The binder covers a mostly helical surface on an orphan protein from Shewanella, where hydrophobic side chains lie among charged and polar ones. The binder is a nanobody (VHH), and the target sequence may represent just one domain of its protein.

Target: MSMPKKLSVLCRVEPGCLGPDGREHIEAFCNLAQQAMKHFAVDLVTWTLVPRYDKTLPEMEYSIDNKWLSRSQVSIYFNTLGQDLDTFEEVFNDKLTAFINLYLARKS

Starting nanobody: QLQLVESGGGLVQAGGSLRLSCTASGSTFVMGWFRQGPGKEREFVAYIIIDIDSTYYADSVKGRFTISRDNAKNTLYLQMNSLKSEDTAVYYCAALPADLSSALVWGKGTRVTVSS

In silico complex, binder last:
Amino acid sequence: MSMPKKLSVLCRVEPGCLGPDGREHIEAFCNLAQQAMKHFAVDLVTWTLVPRYDKTLPEMEYSIDNKWLSRSQVSIYFNTLGQDLDTFEEVFNDKLTAFINLYLARKS
Amino acid sequence: QLQLVESGGGLVQAGGSLRLSCTASGSTFVMGWFRQGPGKEREFVAYIIIDIDSTYYADSVKGRFTISRDNAKNTLYLQMNSLKSEDTAVYYCAALPADLSSALVWGKGTRVTVSS
């Protein structure tokens, strides 16, 4: 009797999203966002947010038990849970964008 | 869908105090207050990150306003002290829901008028 395994989501955040000073703030932002979003879709996923310093790396990667999944495999996995991967990513990106704007607003 | 209901607005003299409330119908990971003064764009006032209780304030209200939360009532508060005429605005509660429903949800607002 094994526990259902959660999908791990690695999200890389572009420093440029934080404006011209983004590289100075990106690590603090990712630490804060990691904590703030730990309950988002918690029944489905475990989150890791890191800076995207290397633009050759994708913004989103998915794994189970440290084994990377293709986008097709992730989509099938979400469908077995009654979820849609494109919808999941759209809502996540909108929430991340909103949180970025809140983070930047604290400096005004 | 997440619902936010604000209350506590009204007319107050400069130097006075008001406490705004916002009750949420579901789980959130960020809640906060924005305001829109006459002829102005909506501006940030304060927000709280729920799980870590981290609070953030606009410079214009820092030291005068306090954001807090009652977990049992799922209610966000904004204690506004030392009110100035420039604090006159419609105050909107906003939240980032914890589920997959939407990105940012807004309340209908509560009006605060500070008379001199």
């Amino acid at each position: 009797m094994s526990m259902p395994k959660k999908l791990s989501v690695l999200c890389r955040v572009e420093p440029g999203c934080l404006g011209p000073d983004g590289r100075e703030h990106i690590e603090a932002f990712c630490n804060l966002a990691q904590q703030a979003m730990k309950h988002f879709a918690v029944d489905l996923v475990t989150w890791t947010l890191v800076p995207r310093y290397d633009k050759t790396l994708p913004e989103m990667e998915y794994s189970i038990d440290n084994k990377w999944l293709s986008r097709s495999q992730v989509s099938i996995y979400f469908n077995t849970l009654g979820q849609d991967l494109d919808t999941f990513e759209e809502v996540f990106n909108d929430k991340l964008t909103a949180f970025i704007n809140l983070y930047l607003a604290r400096k005004s | 869908q997440l619902q936010l209901v604000e209350s506590g607005g009204g007319l107050v003299q400069a130097g006075g105090s008001l406490r705004l409330s916002c009750t949420a119908s579901g789980s959130t990971f960020v809640m906060g207050w924005f305001r829109q003064g006459p002829g102005k764009e909506r501006e940030f006032v304060a927000y709280i990150i729920i799980d870590i209780d981290s609070t953030y304030y606009a410079d214009s209200v820092k030291g005068r306003f306090t954001i807090s939360r009652d977990n049992a009532k799922n209610t966000l508060y904004l204690q506004m002290n030392s009110l100035k005429s420039e604090d006159t605005a419609v105050y909107y509660c906003a939240a980032l829901p914890a589920d997959l429903s939407s990105a940012l949800v807004w309340g209908k607002g509560t009006r605060v008028t500070v008379s001199s």

Residues are numbered sequentially along each chain, not by an antibody scheme. One stretch of the covered target surface runs from Leu32 to Phe40, and another from Asp94 to Arg106. All structures are computed, and each outcome reflects how a prediction model rates the variant's interface, with nothing measured. Each round changes the template, meaning the best nanobody so far.

## Round 1

What does L96Q+A103Y do? Binder Leu96 rests on the target's Ala98, Phe99 and Leu102, and binder Ala103 on the target's Asp94 and Lys95.

Predicted affinity is lower, so the template stays. The variant cannot be placed reliably, but polar glutamine may be a poor match for that hydrophobic patch.

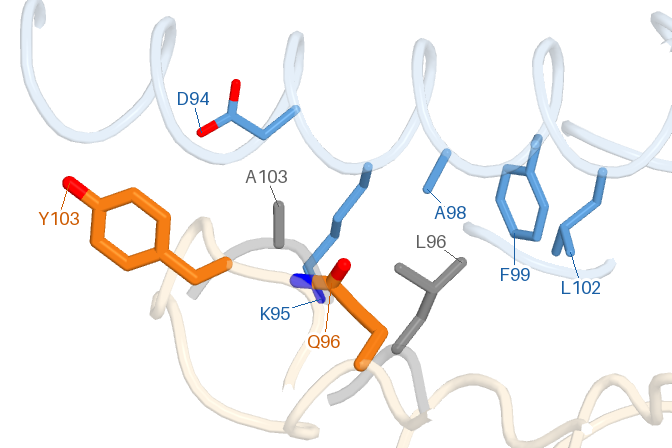
L96Q+A103Y, with old side chains in gray, new ones in orange, and target Asp94, Lys95, Ala98, Phe99 and Leu102 in blue. The close-ups each come from a single predicted structure, whose polar contacts are dashed; the text follows the consensus of the predictions, so the two can differ.

## Round 2

How does Y56E+L104V fare? Binder Tyr56 lies against target Arg106, while binder Leu104 only grazes target Ala98.

The pair underperforms in silico and is dropped. Its binding geometry is uncertain. Glutamate could in principle pair with arginine, but may not replace the broad face of an aromatic ring.

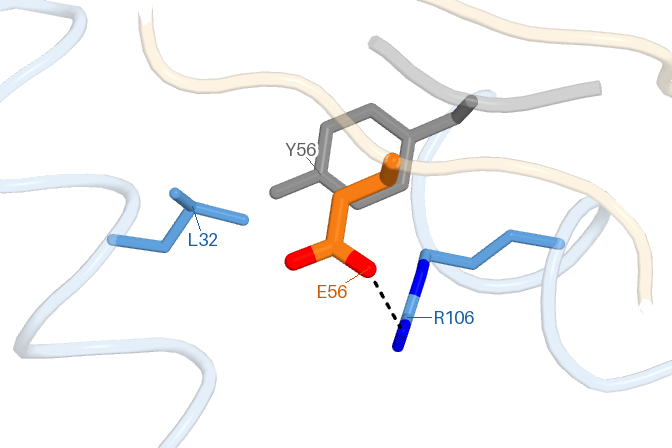
Y56E beside target Leu32 and Arg106.

## Round 3

What follows from L96I+L100Y? Binder Leu96 covers the target's Ala98, Phe99 and Leu102, and binder Leu100 meets Phe40 in a target loop.

This variant comes out ahead in the prediction and becomes the template. Ile96 keeps those partners and adds target Lys95. Tyr100 retains target Phe40 and reaches Phe88, touching it and hydrogen bonding to its backbone. Binder Phe29 also trades target Lys95 for Phe40. Tyrosine's longer reach plausibly helps, though either change could contribute.

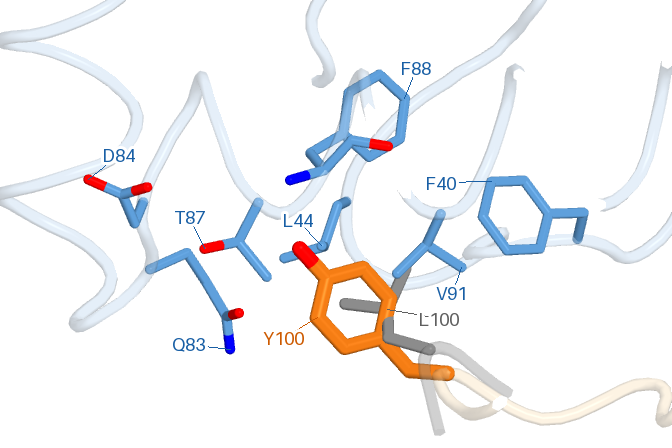
L100Y among target Phe40, Gln83, Thr87, Phe88 and Val91.

## Round 4

Where does I96L+P97S lead? Binder Ile96 contacts the target's Lys95, Ala98, Phe99 and Leu102, and the backbone of binder Pro97 hydrogen bonds to that lysine.

The pair is computed to be strongly unfavorable and is discarded, with no dependable model of the complex. Since leucine served in the starting design, suspicion falls on serine, which may alter the loop's shape.

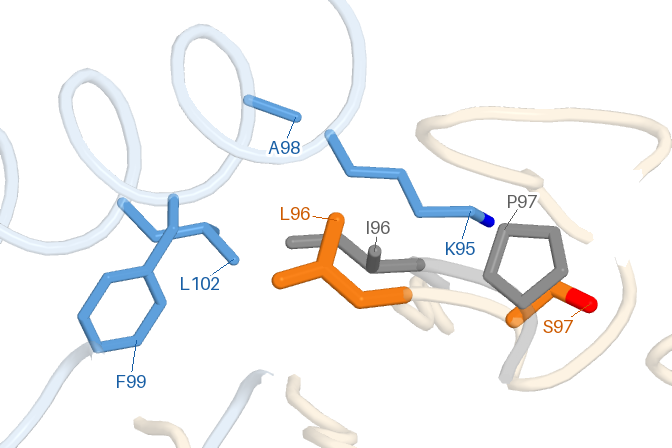
I96L+P97S against target Lys95, Ala98, Phe99 and Leu102.

## Round 5

What happens with V30A+Y56T? Binder Val30 sits against target Phe99 and Leu102, and binder Tyr56 against target Arg106.

Predicted affinity is much lower, and the template stands. The new contacts are unresolved, but both side chains shrink and could leave gaps along the target helix.

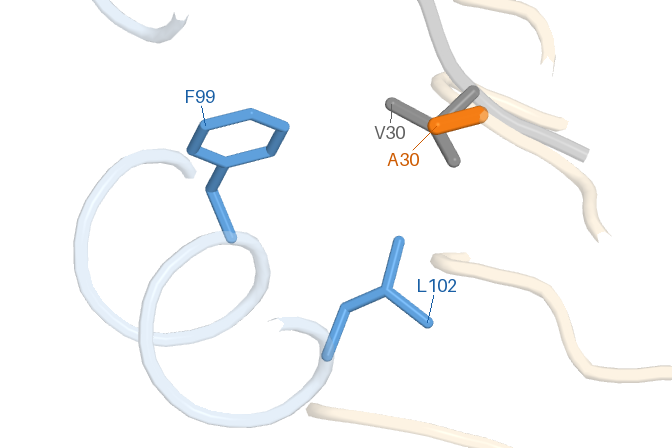
V30A facing target Phe99 and Leu102.

## Round 6

How does P97E+Y100T compare? Binder Pro97 bonds through its backbone to target Lys95. Binder Tyr100 touches target Phe40 and Phe88 and hydrogen bonds to the latter's backbone.

The variant falls far behind in the prediction and is set aside. No trustworthy arrangement emerges. Threonine probably cannot span the distance tyrosine does, and glutamate adds a charge close to a hydrophobic patch.

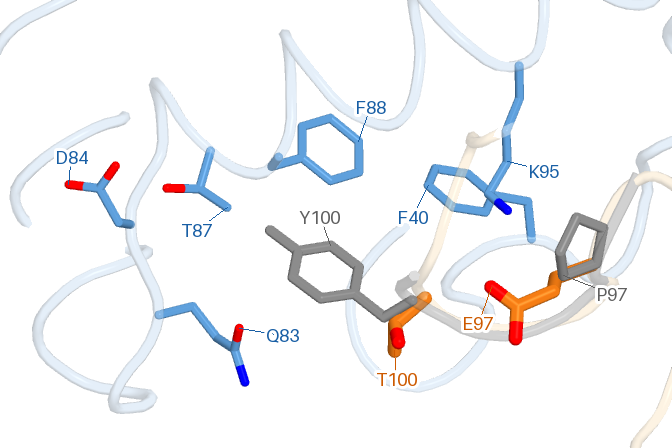
P97E+Y100T overlaid on the template's pose, near target Phe40, Phe88 and Lys95.

## Round 7

What is the effect of F29T+D51R? Binder Phe29 lies across the target's Ala36, Met37, His39 and Phe40, and binder Asp51 touches target Lys38.

It underperforms badly in silico and is not kept. Its position on the target is unclear, but threonine offers less hydrophobic surface, and arginine may be repelled by the lysine.

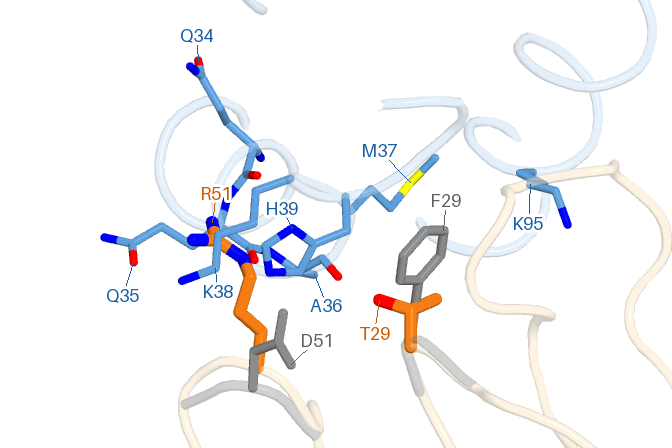
F29T+D51R superimposed on the template's pose, by target Ala36, Met37, Lys38 and His39.

## Round 8

What comes of Y47R+I96E? Binder Tyr47 leans on target Leu102 and hydrogen bonds to its backbone. Binder Ile96 meets the same leucine, along with target Lys95, Ala98 and Phe99.

These changes are computed to be highly unfavorable, and neither is retained. The model settles on no reliable complex. Burying glutamate against hydrophobic residues is a likely cost, since a charge must shed its water to fit there.

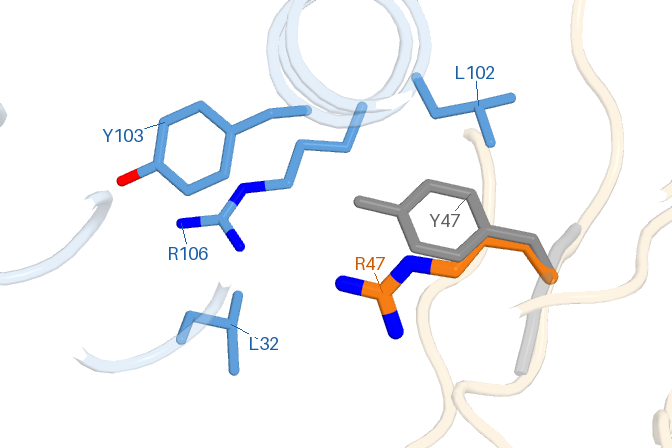
Y47R laid over the template's pose, with target Leu32, Leu102, Tyr103 and Arg106.

## Round 9

How does F29I+Y56V turn out? Binder Phe29 spans target Ala36, Met37, His39 and Phe40, while binder Tyr56 flanks target Arg106.

Predicted affinity is lower, leaving the template as it is. Ile29 holds target Ala36 and Met37 but loses His39 and Phe40, and Val56 still touches the arginine. Binder Asp51 gains a salt bridge to target Lys38 and contact with His39, apparently too little to offset losing the rings.

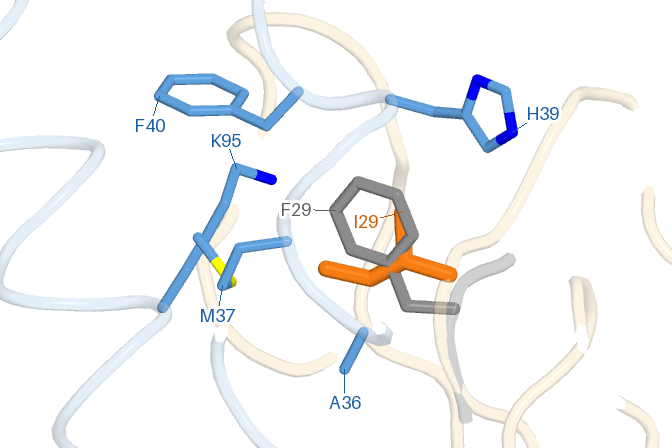
F29I alongside target Ala36, Met37, His39 and Phe40.

## Round 10

What does F29L+P97G bring? Binder Phe29 again starts against target Ala36, Met37, His39 and Phe40, and binder Pro97 has its backbone bond to target Lys95.

The variant comes out far ahead in the prediction and is the new template. Leu29 gives up target Ala36 but, unlike isoleucine, keeps His39 and Phe40. Gly97 preserves the backbone bond. Binder Asp51 gains a salt bridge to target Lys38 and touches His39, while binder Tyr100 loses its bond to target Phe88. The contacts alone do not explain so large a gain; glycine's flexibility and leucine's shape may let the loops settle more comfortably.

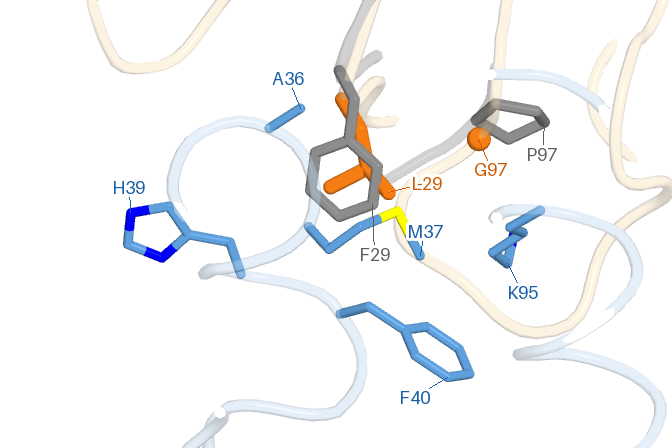
F29L+P97G with target Met37, His39, Phe40 and Lys95.

## Round 11

What about D51S+D53G? Binder Asp51 forms a salt bridge with target Lys38 and both touches and hydrogen bonds to His39. Binder Asp53 has no consistent partner on the target.

This pair outperforms the template in silico and is carried forward. Ser51 replaces the old interactions with a hydrogen bond to the backbone of target Gln35. A small neutral group may fit better here, as surface salt bridges often contribute little, but Gly53 could also help by relaxing the loop.

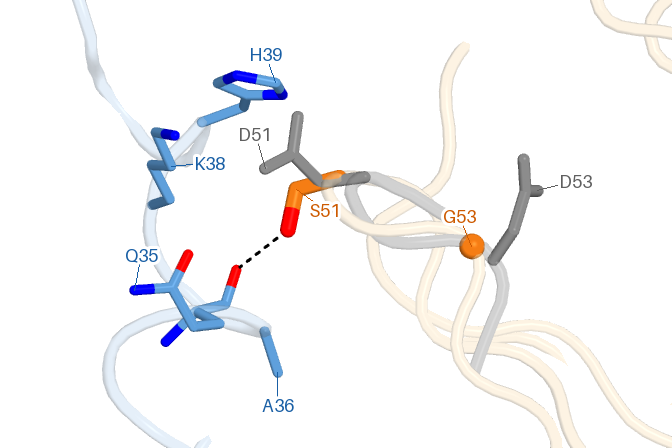
D51S+D53G near target Gln35, Ala36, Lys38 and His39.

## Round 12

How does the interface respond to G97A+Y100L? Binder Gly97 makes the backbone bond to target Lys95. Binder Tyr100 now nestles among target Phe40, Thr87, Phe88 and Val91 and hydrogen bonds to Gln83.

The combination is computed to be unfavorable and is dropped. Ala97 keeps the backbone bond, but Leu100 reaches only target Phe40 and Phe88. Binder Tyr56 and Ile96 also lose target Leu32 and Leu102, respectively. Reduced coverage is a plausible cause.

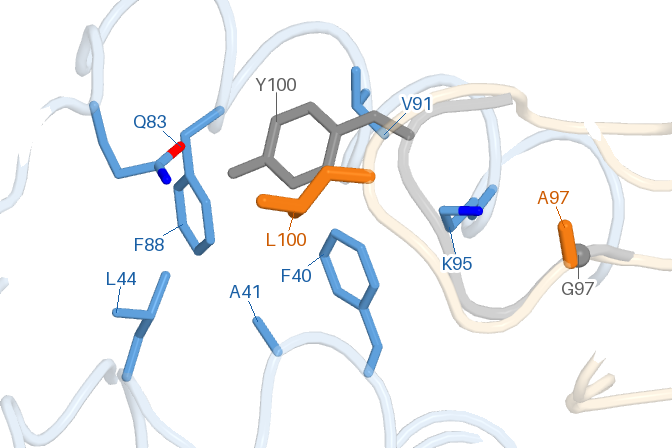
G97A+Y100L amid target Phe40, Gln83, Phe88, Val91 and Lys95.

## Round 13

What results from I49Q+Y56E? Binder Ile49 fits against target Leu32, Ala36 and Phe99, and binder Tyr56 against target Leu32 and Arg106.

Predicted affinity is far lower, so the template holds. Gln49 adds a hydrogen bond to the backbone of target Leu32 but leaves Phe99. Glu56 retains only target Arg106, without a salt bridge, and binder Tyr47 stops resting against that arginine. The new bond probably cannot repay the lost hydrophobic contact.

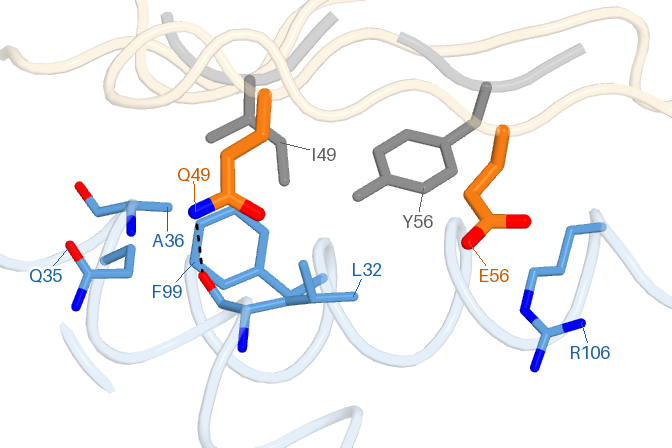
I49Q+Y56E opposite target Leu32, Ala36, Phe99 and Arg106.

## Round 14

How does V30L+D99K perform? Binder Val30 touches target Phe99 and Leu102, and the backbone of binder Asp99 hydrogen bonds to target Lys95.

It lands far behind in the prediction and is discarded. Leu30 keeps valine's partners, although target Phe99 now meets binder Leu29 instead of Ile49. Binder Lys99 loses the backbone bond and merely brushes target Phe40 and Lys95. Repulsion between the lysines, crowding by the larger Leu30, or both may be responsible.

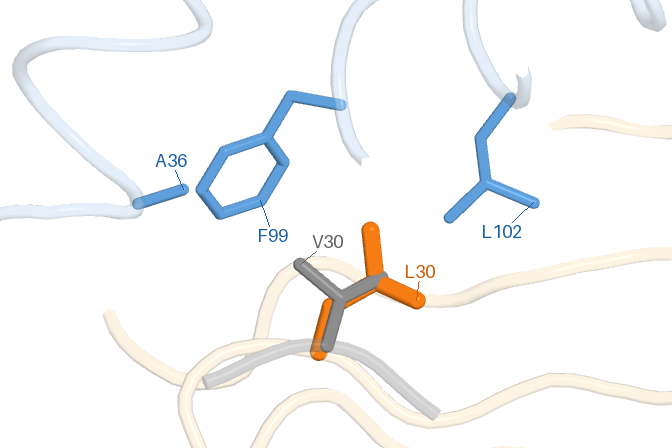
V30L next to target Ala36, Phe99 and Leu102.

## Round 15

What does L29H+I52V yield? In the current template, binder Leu29 contacts target His39 and Phe40, and binder Ile52 contacts target Gln35.

The variant underperforms by a wide margin in silico and is not adopted. His29 hydrogen bonds to the backbone of target Ala36 and touches Met37 and Phe40, while Val52 stays on target Gln35. Binder Tyr100 picks up target Ala41 and Leu44 but loses its bond to Gln83. That shift, or the cost of burying a polar ring, may outweigh the added contacts.

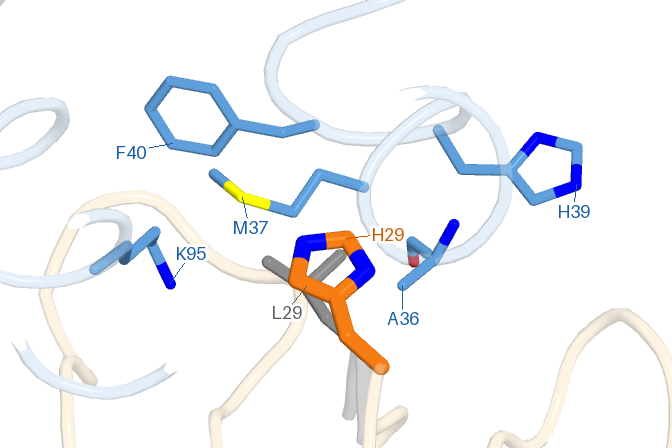
L29H beside target Ala36, Met37, His39 and Phe40.

## Round 16

Where does L29F+Y100L leave the design? Binder Leu29 meets target His39 and Phe40. Binder Tyr100 lies among target Phe40, Thr87, Phe88 and Val91, bonded to Gln83.

Restoring these starting residues is computed to be strongly unfavorable, and the template remains. Phe29 adds target Ala36 and Met37, while Leu100 keeps Phe40 but exchanges tyrosine's other partners for target Ala41 and Leu44. Binder Asp99 gains a salt bridge to target Lys95. Binder Tyr47 bonds to the backbone of target Leu102 but no longer leans on Arg106, and binder Tyr56 leaves target Leu32. As in round 12, losing tyrosine's reach is a likely cost, though neither round isolates it.

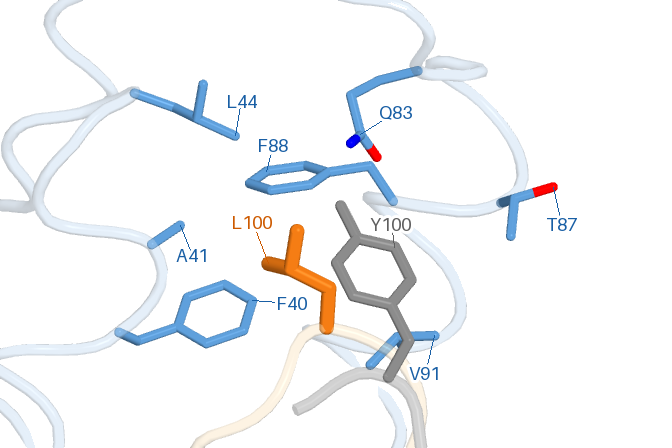
Y100L among target Phe40, Ala41, Leu44, Gln83 and Phe88.

## What the predictions favor

The best design overall is the template from round 11, which carries F29L+D51S+D53G+L96I+P97G+L100Y. Its predicted affinity is much higher than that of the starting nanobody, and its interface is modelled with confidence.

Final nanobody: QLQLVESGGGLVQAGGSLRLSCTASGSTLVMGWFRQGPGKEREFVAYIIISIGSTYYADSVKGRFTISRDNAKNTLYLQMNSLKSEDTAVYYCAAIGADYSSALVWGKGTRVTVSS

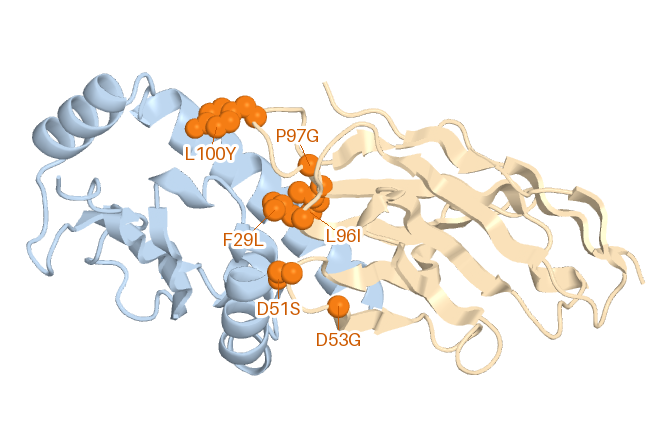
The final complex, with the target in pale blue, the binder in pale orange, and side chains that differ from the start as orange spheres.

Because the changes come in pairs, preferences at single positions are inferences. The predictions favor a hydrophobic center, with binder Val30, Phe34, Ile49 and Ile96 covering the patch around target Phe99 and Leu102. Beside it, the binder's aromatic Phe44, Tyr47 and Tyr56 gather around target Arg106. Near target Phe40, the favored combination is leucine at binder position 29 and tyrosine at 100, which is long enough to reach target Phe88 and hydrogen bond to Gln83.

Small residues are favored in the binder's loops: serine at 51 to bond with the backbone of target Gln35, and glycine at 53 and 97. The backbones of binder Gly97 and Asp99 hold target Lys95.

The predictions argue against polar or charged side chains at binder positions 29, 49 and 96, against replacing the tyrosines at 47, 56 and 100, and against positive charges at 51 and 99, near the target's lysines. They tend to favor preserving a close hydrophobic fit over trading it for an extra hydrogen bond or salt bridge.